Shaping an antibody against a molybdopterin synthase sulfur carrier subunit

A surface that mixes hydrophobic side chains with acids and bases poses a chemical problem: a binder has to cover the greasy parts without stripping water from charges it cannot pair. An antibody Fv faced such a site on the molybdopterin synthase sulfur carrier subunit from Chloroflexota.

Target sequence: MASPSSFNARPPADTLADTLVDITVELFGTARIACDRHDVVLRVPSSSTLAEVTKILSEACPELVGKAIAEDTSGLMKSYTLNLNGTAFVSGLAEQRLELREGDTLLLFSSQAGG

Starting antibody: VH: EVQLVESGGGLVKPGGSLRLSCAASGFTFSDYWMHWVRQTPEKRLEWVATISDDGSEKYFPDSVKGRFTISRDNAKNSLYLQMNSLRAEDTAVYYCARDKFWGTRPGYFVMAVWGQGTTVTVSS VL: DIVMTQTPLSLSVTPGQPASISCKSSQRLNKDDSLTRLNWYLQKPGQSPQLLIYYAFLQFSGVPDRFSGSGSGTDFTLKISRVEAEDVGVYYCMQSLDTTLTFGGGTKVEIK

Residues are numbered sequentially along each chain, not by an antibody scheme. All structures and binding outcomes were computed predictions, and none was measured. Each mutant was built on, and compared with, the best design so far, called the incumbent.

The first mutant combined light-chain L58->F and F60->A in CDR-L2. L58 had touched the target's P45 and helix residues E52 and I56, while F60 had no stable contact. The calculation favored the pair, which became the incumbent. F58 lay against target E52, K55 and I56, and light-chain S34 reached I56, although heavy-chain K100 lost its salt bridge to target D18. The ring may have covered the helix better, but neither change was tested alone.

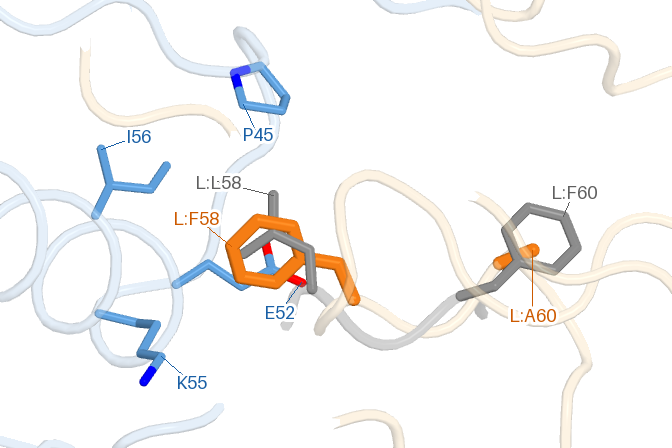
Light-chain L58->F and F60->A near target P45, E52, K55 and I56, with old side chains gray, new ones orange and target residues blue. Here and below, any dashes link polar atoms that lie close in one sampled model; the text goes by what most predictions agree on, which may be fewer bonds.

Light-chain Y55->R replaced a CDR-L2 ring that rested on L20, in a target strand. The predicted effect was strongly negative, and no reliable pose emerged. A charged group was probably a poor partner for leucine.

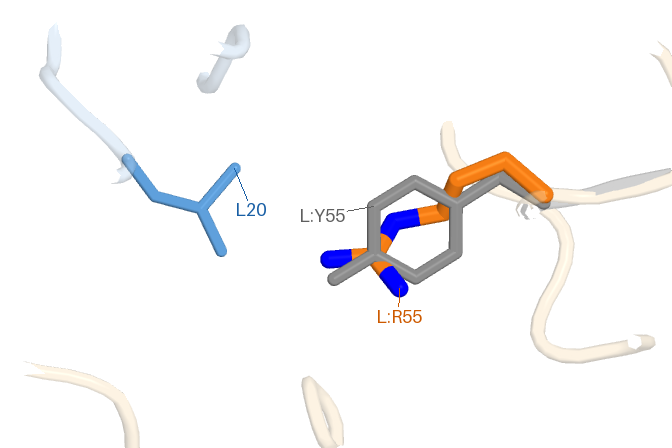
Light-chain Y55->R, overlaid on the incumbent's pose beside target L20.

In CDR-L1, light-chain L35->D altered a leucine lying against target R43 and I56. The calculation heavily disfavored it and could not place the antibody with confidence. Aspartate can pair with arginine, but this position seemed to need nonpolar contact with the isoleucine and the arginine's hydrocarbon stem.

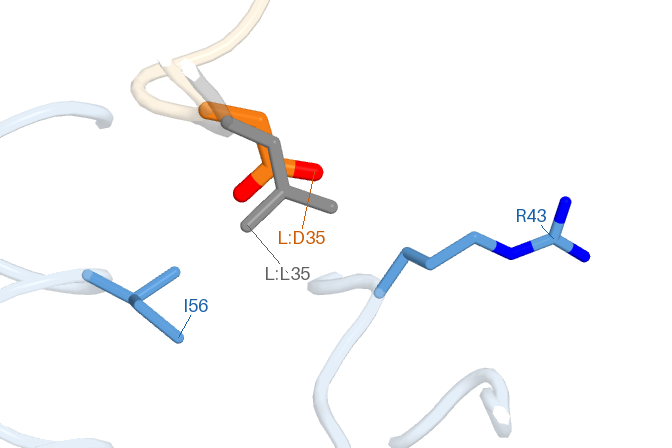
Light-chain L35->D, overlaid on the incumbent's pose with target R43 and I56.

The next mutant joined heavy-chain W102->R to light-chain N30->Q. W102, in CDR-H3, had covered the target loop at A17, D18 and T19, with backbone hydrogen bonds to D18 and T19; N30, in CDR-L1, had no lasting partner. The predicted effect was sharply negative, with no dependable pose. Losing the ring against the loop was a plausible cause, though this pair could not establish it.

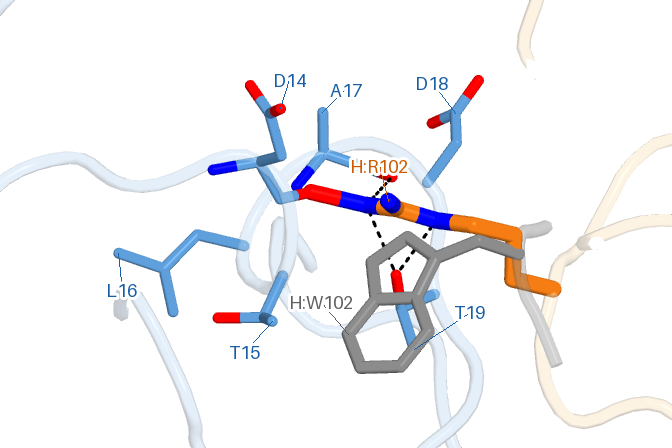
Heavy-chain W102->R beside target residues D14 through T19.

Light-chain F57->R and F58->Y changed neighboring rings on the target helix, where F57 met K55 and E59, and F58 met E52, K55 and I56. This mutant was strongly disfavored by the calculation, and its placement was uncertain. A positive charge near target K55 or a partly buried hydroxyl could have been responsible.

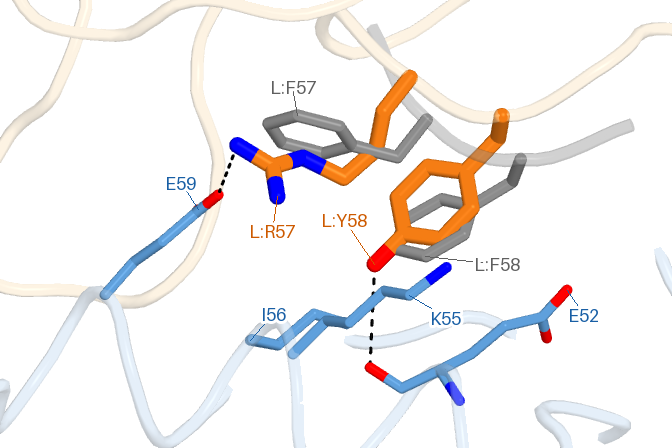
Light-chain F57->R and F58->Y with target E52, K55, I56 and E59.

Heavy-chain K100->E and R105->K altered charged residues in CDR-H3. K100 only grazed target D18, and R105 sat near the like charge of target R43. The predicted effect was large and negative, leaving no trustworthy pose. Repulsion between the new glutamate and D18 was a reasonable guess, but the two changes were not separated.

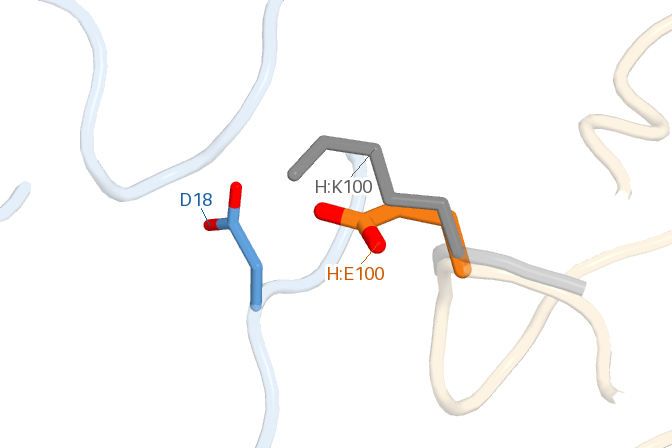
Heavy-chain K100->E beside target D18.

Heavy-chain W102->R was then paired with heavy-chain F109->Y. W102 held the target's A17 to T19 stretch, whereas F109 made no persistent contact. The calculation disfavored this by a wide margin. In a shifted pose, R102 touched target T15 and T19 and formed backbone hydrogen bonds with D18 and L20. However, heavy-chain F101 lost target T19, and light-chain S34 and L35 lost target I56 and R43, respectively. The new contacts apparently did not repay those losses.

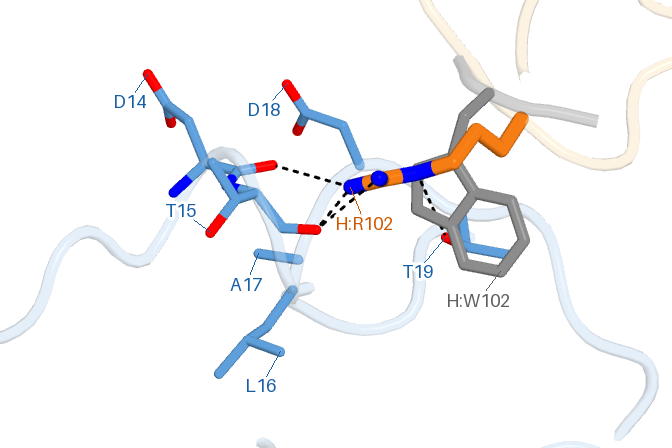
Heavy-chain W102->R with the target segment from D14 to T19.

Heavy-chain W102->R alone removed the same ring from the same loop. Its predicted effect was severely negative, and the pose was unresolved. Arginine was therefore enough to do the damage in this background, perhaps because a flexible, charged chain could not seat the loop as a ring did.

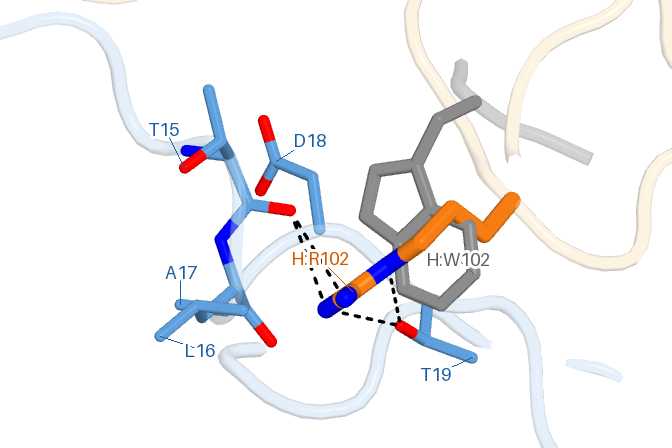
Heavy-chain W102->R with target T15 through T19.

Another mutant combined heavy-chain W102->H, again at the target's A17 to T19 loop, with light-chain S34->Y, where the CDR-L1 serine touched target I56 and A60. The calculation favored it, and both changes were carried forward. The pose shifted, with H102 retaining contact with A17 and T19 and the backbone bond to D18. Y34 spanned target strand residue L42 and helix residues E59 and A60, and heavy-chain K100 regained its salt bridge to D18. Tyrosine plausibly filled space between strand and helix while histidine preserved the hold on the loop, but the credit could not be divided.

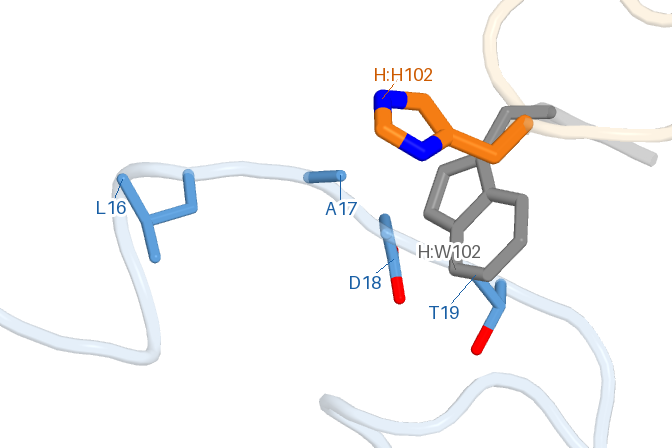
Heavy-chain W102->H beside target L16, A17, D18 and T19.

Heavy-chain F101->V and light-chain F57->I exchanged rings for branched side chains. F101 had contacted target D18, T19, L20 and P45, and F57 had contacted target K55 and I56. The predicted effect was about neutral, so the incumbent stayed. V101 kept only L20, while I57 kept both partners. As the pose moved, heavy-chain Y32 met target A17, heavy-chain R98 formed a salt bridge with target D14, and heavy-chain K100 made a backbone bond to D18, possibly offsetting the lost packing.

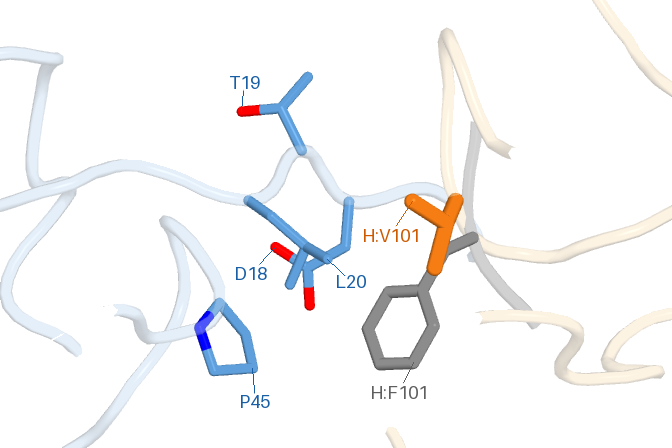
Heavy-chain F101->V with target D18, T19, L20 and P45.

Heavy-chain H102->R came next, together with light-chain D33->P. H102 lay on target A17 and T19 and bonded to the D18 backbone; D33, in CDR-L1, merely brushed target R43. The calculation showed no clear preference, and the mutant was not kept. Its pose was different: heavy-chain R102 met the target's R101, G103 and D104, forming a salt bridge with D104 despite the nearby positive R101, and P33 had no stable partner. The tie thus gave no evidence that arginine suited the original loop.

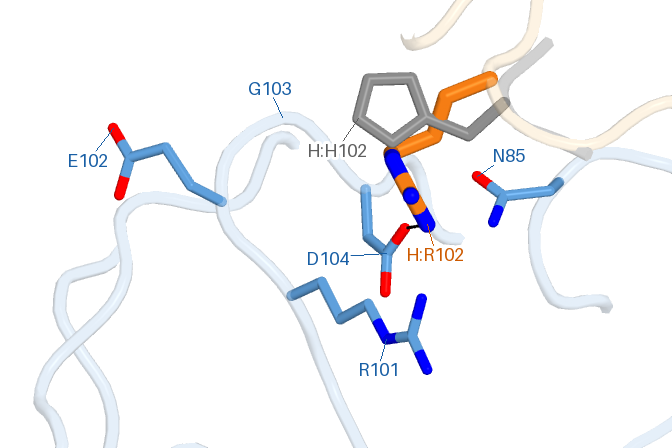
Heavy-chain H102->R near target R101, G103 and D104, with the incumbent overlaid on the new pose.

Light-chain F58->Q put an amide in place of the ring touching target P45, E52 and I56. The calculation strongly disfavored it and yielded no convincing pose. Since leucine and phenylalanine had both packed here, the patch probably called for a nonpolar side chain.

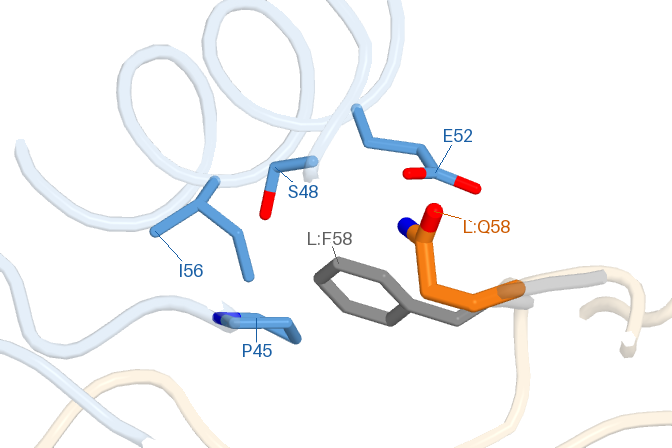
Light-chain F58->Q, overlaid on the incumbent's pose near target P45, S48, E52 and I56.

Light-chain Q59->Y changed the adjacent residue, which made a backbone hydrogen bond to target E52. Predicted binding was essentially unchanged, and the incumbent remained. Y59 kept that bond and added one to target R97. An interaction through the backbone may have depended little on the side chain.

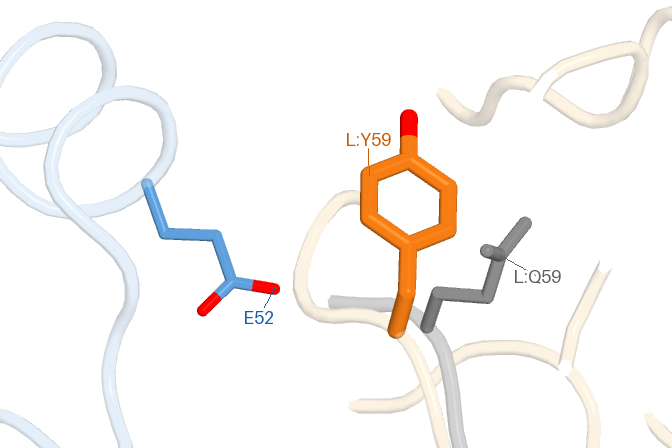
Light-chain Q59->Y beside target E52.

Light-chain T36->I and A60->F involved CDR-L1 and CDR-L2 residues without consistent target contacts, the latter reverting to its starting identity. The predicted effect was strongly negative. I36 reached target E59, F60 still had no steady partner, and light-chain Q59 lost its bond to target E52, although other contacts appeared elsewhere. The contacts did not readily explain so large a drop.

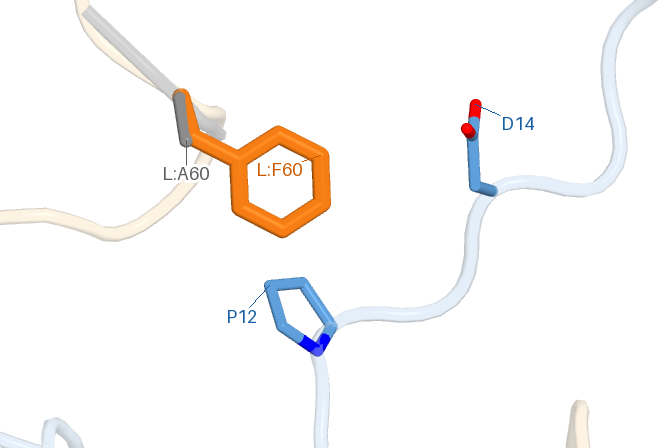
Light-chain A60->F with target P12 and D14, the incumbent overlaid on the new pose.

Light-chain D33->Y replaced the aspartate that skimmed target R43. The predicted effect was positive, making this mutant the incumbent. In a shifted pose, Y33 lay across target strand residues D22, V41, L42 and R43, and its backbone bonded to that of R43. Light-chain N30 gained a hydrogen bond to target E59, and light-chain Y34 reached target V40. Broader coverage of the strands apparently outweighed losing the heavy-chain K100 salt bridge and some CDR-L2 packing.

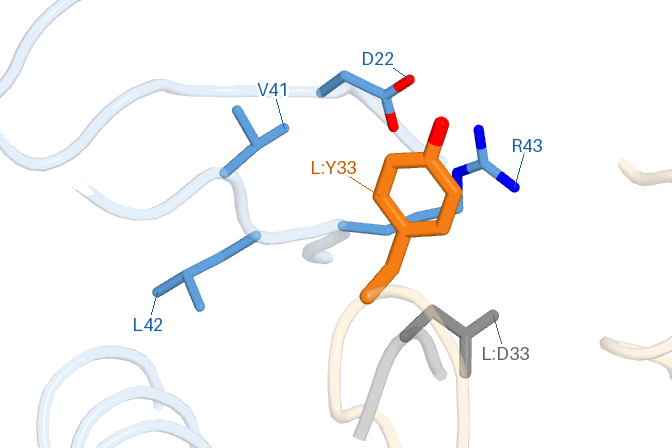
Light-chain D33->Y with target D22, V41, L42 and R43.

That mutant was the best overall, favored by the calculation far above the start and modelled with a confident interface. It carried heavy-chain W102->H and light-chain D33->Y, S34->Y, L58->F and F60->A.

Final antibody: VH: EVQLVESGGGLVKPGGSLRLSCAASGFTFSDYWMHWVRQTPEKRLEWVATISDDGSEKYFPDSVKGRFTISRDNAKNSLYLQMNSLRAEDTAVYYCARDKFHGTRPGYFVMAVWGQGTTVTVSS VL: DIVMTQTPLSLSVTPGQPASISCKSSQRLNKDYYLTRLNWYLQKPGQSPQLLIYYAFFQASGVPDRFSGSGSGTDFTLKISRVEAEDVGVYYCMQSLDTTLTFGGGTKVEIK

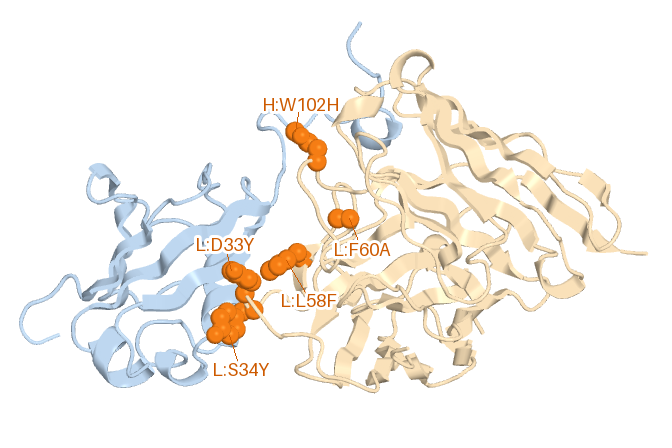
The final complex, with the target pale blue, the antibody pale orange and side chains that differ from the start as orange spheres.

For this target, the predictions favored broad aromatic and nonpolar contact, supported by backbone hydrogen bonds. On the target strands, that meant tyrosines at light-chain 33, 34 and 55 and leucine at light-chain 35, alongside heavy-chain Y108, which was never varied. The helix was best matched by hydrophobic residues at light-chain 57 and 58, and the loop by a ring at heavy-chain 102, with its backbone bonded to target D18. Smaller hydrophobes were tolerated together at heavy-chain 101 and light-chain 57, as was tyrosine at light-chain 59.

The predictions argued against putting aspartate at light-chain 35, arginine at light-chain 55, glutamine at light-chain 58, or arginine at heavy-chain 102 when it faced the loop. Acid at heavy-chain 100, arginine at light-chain 57 and phenylalanine at light-chain 60 were also suspect, though each was tried only alongside another change. Despite the site's many charges, no mutant that introduced a charged side chain was favored.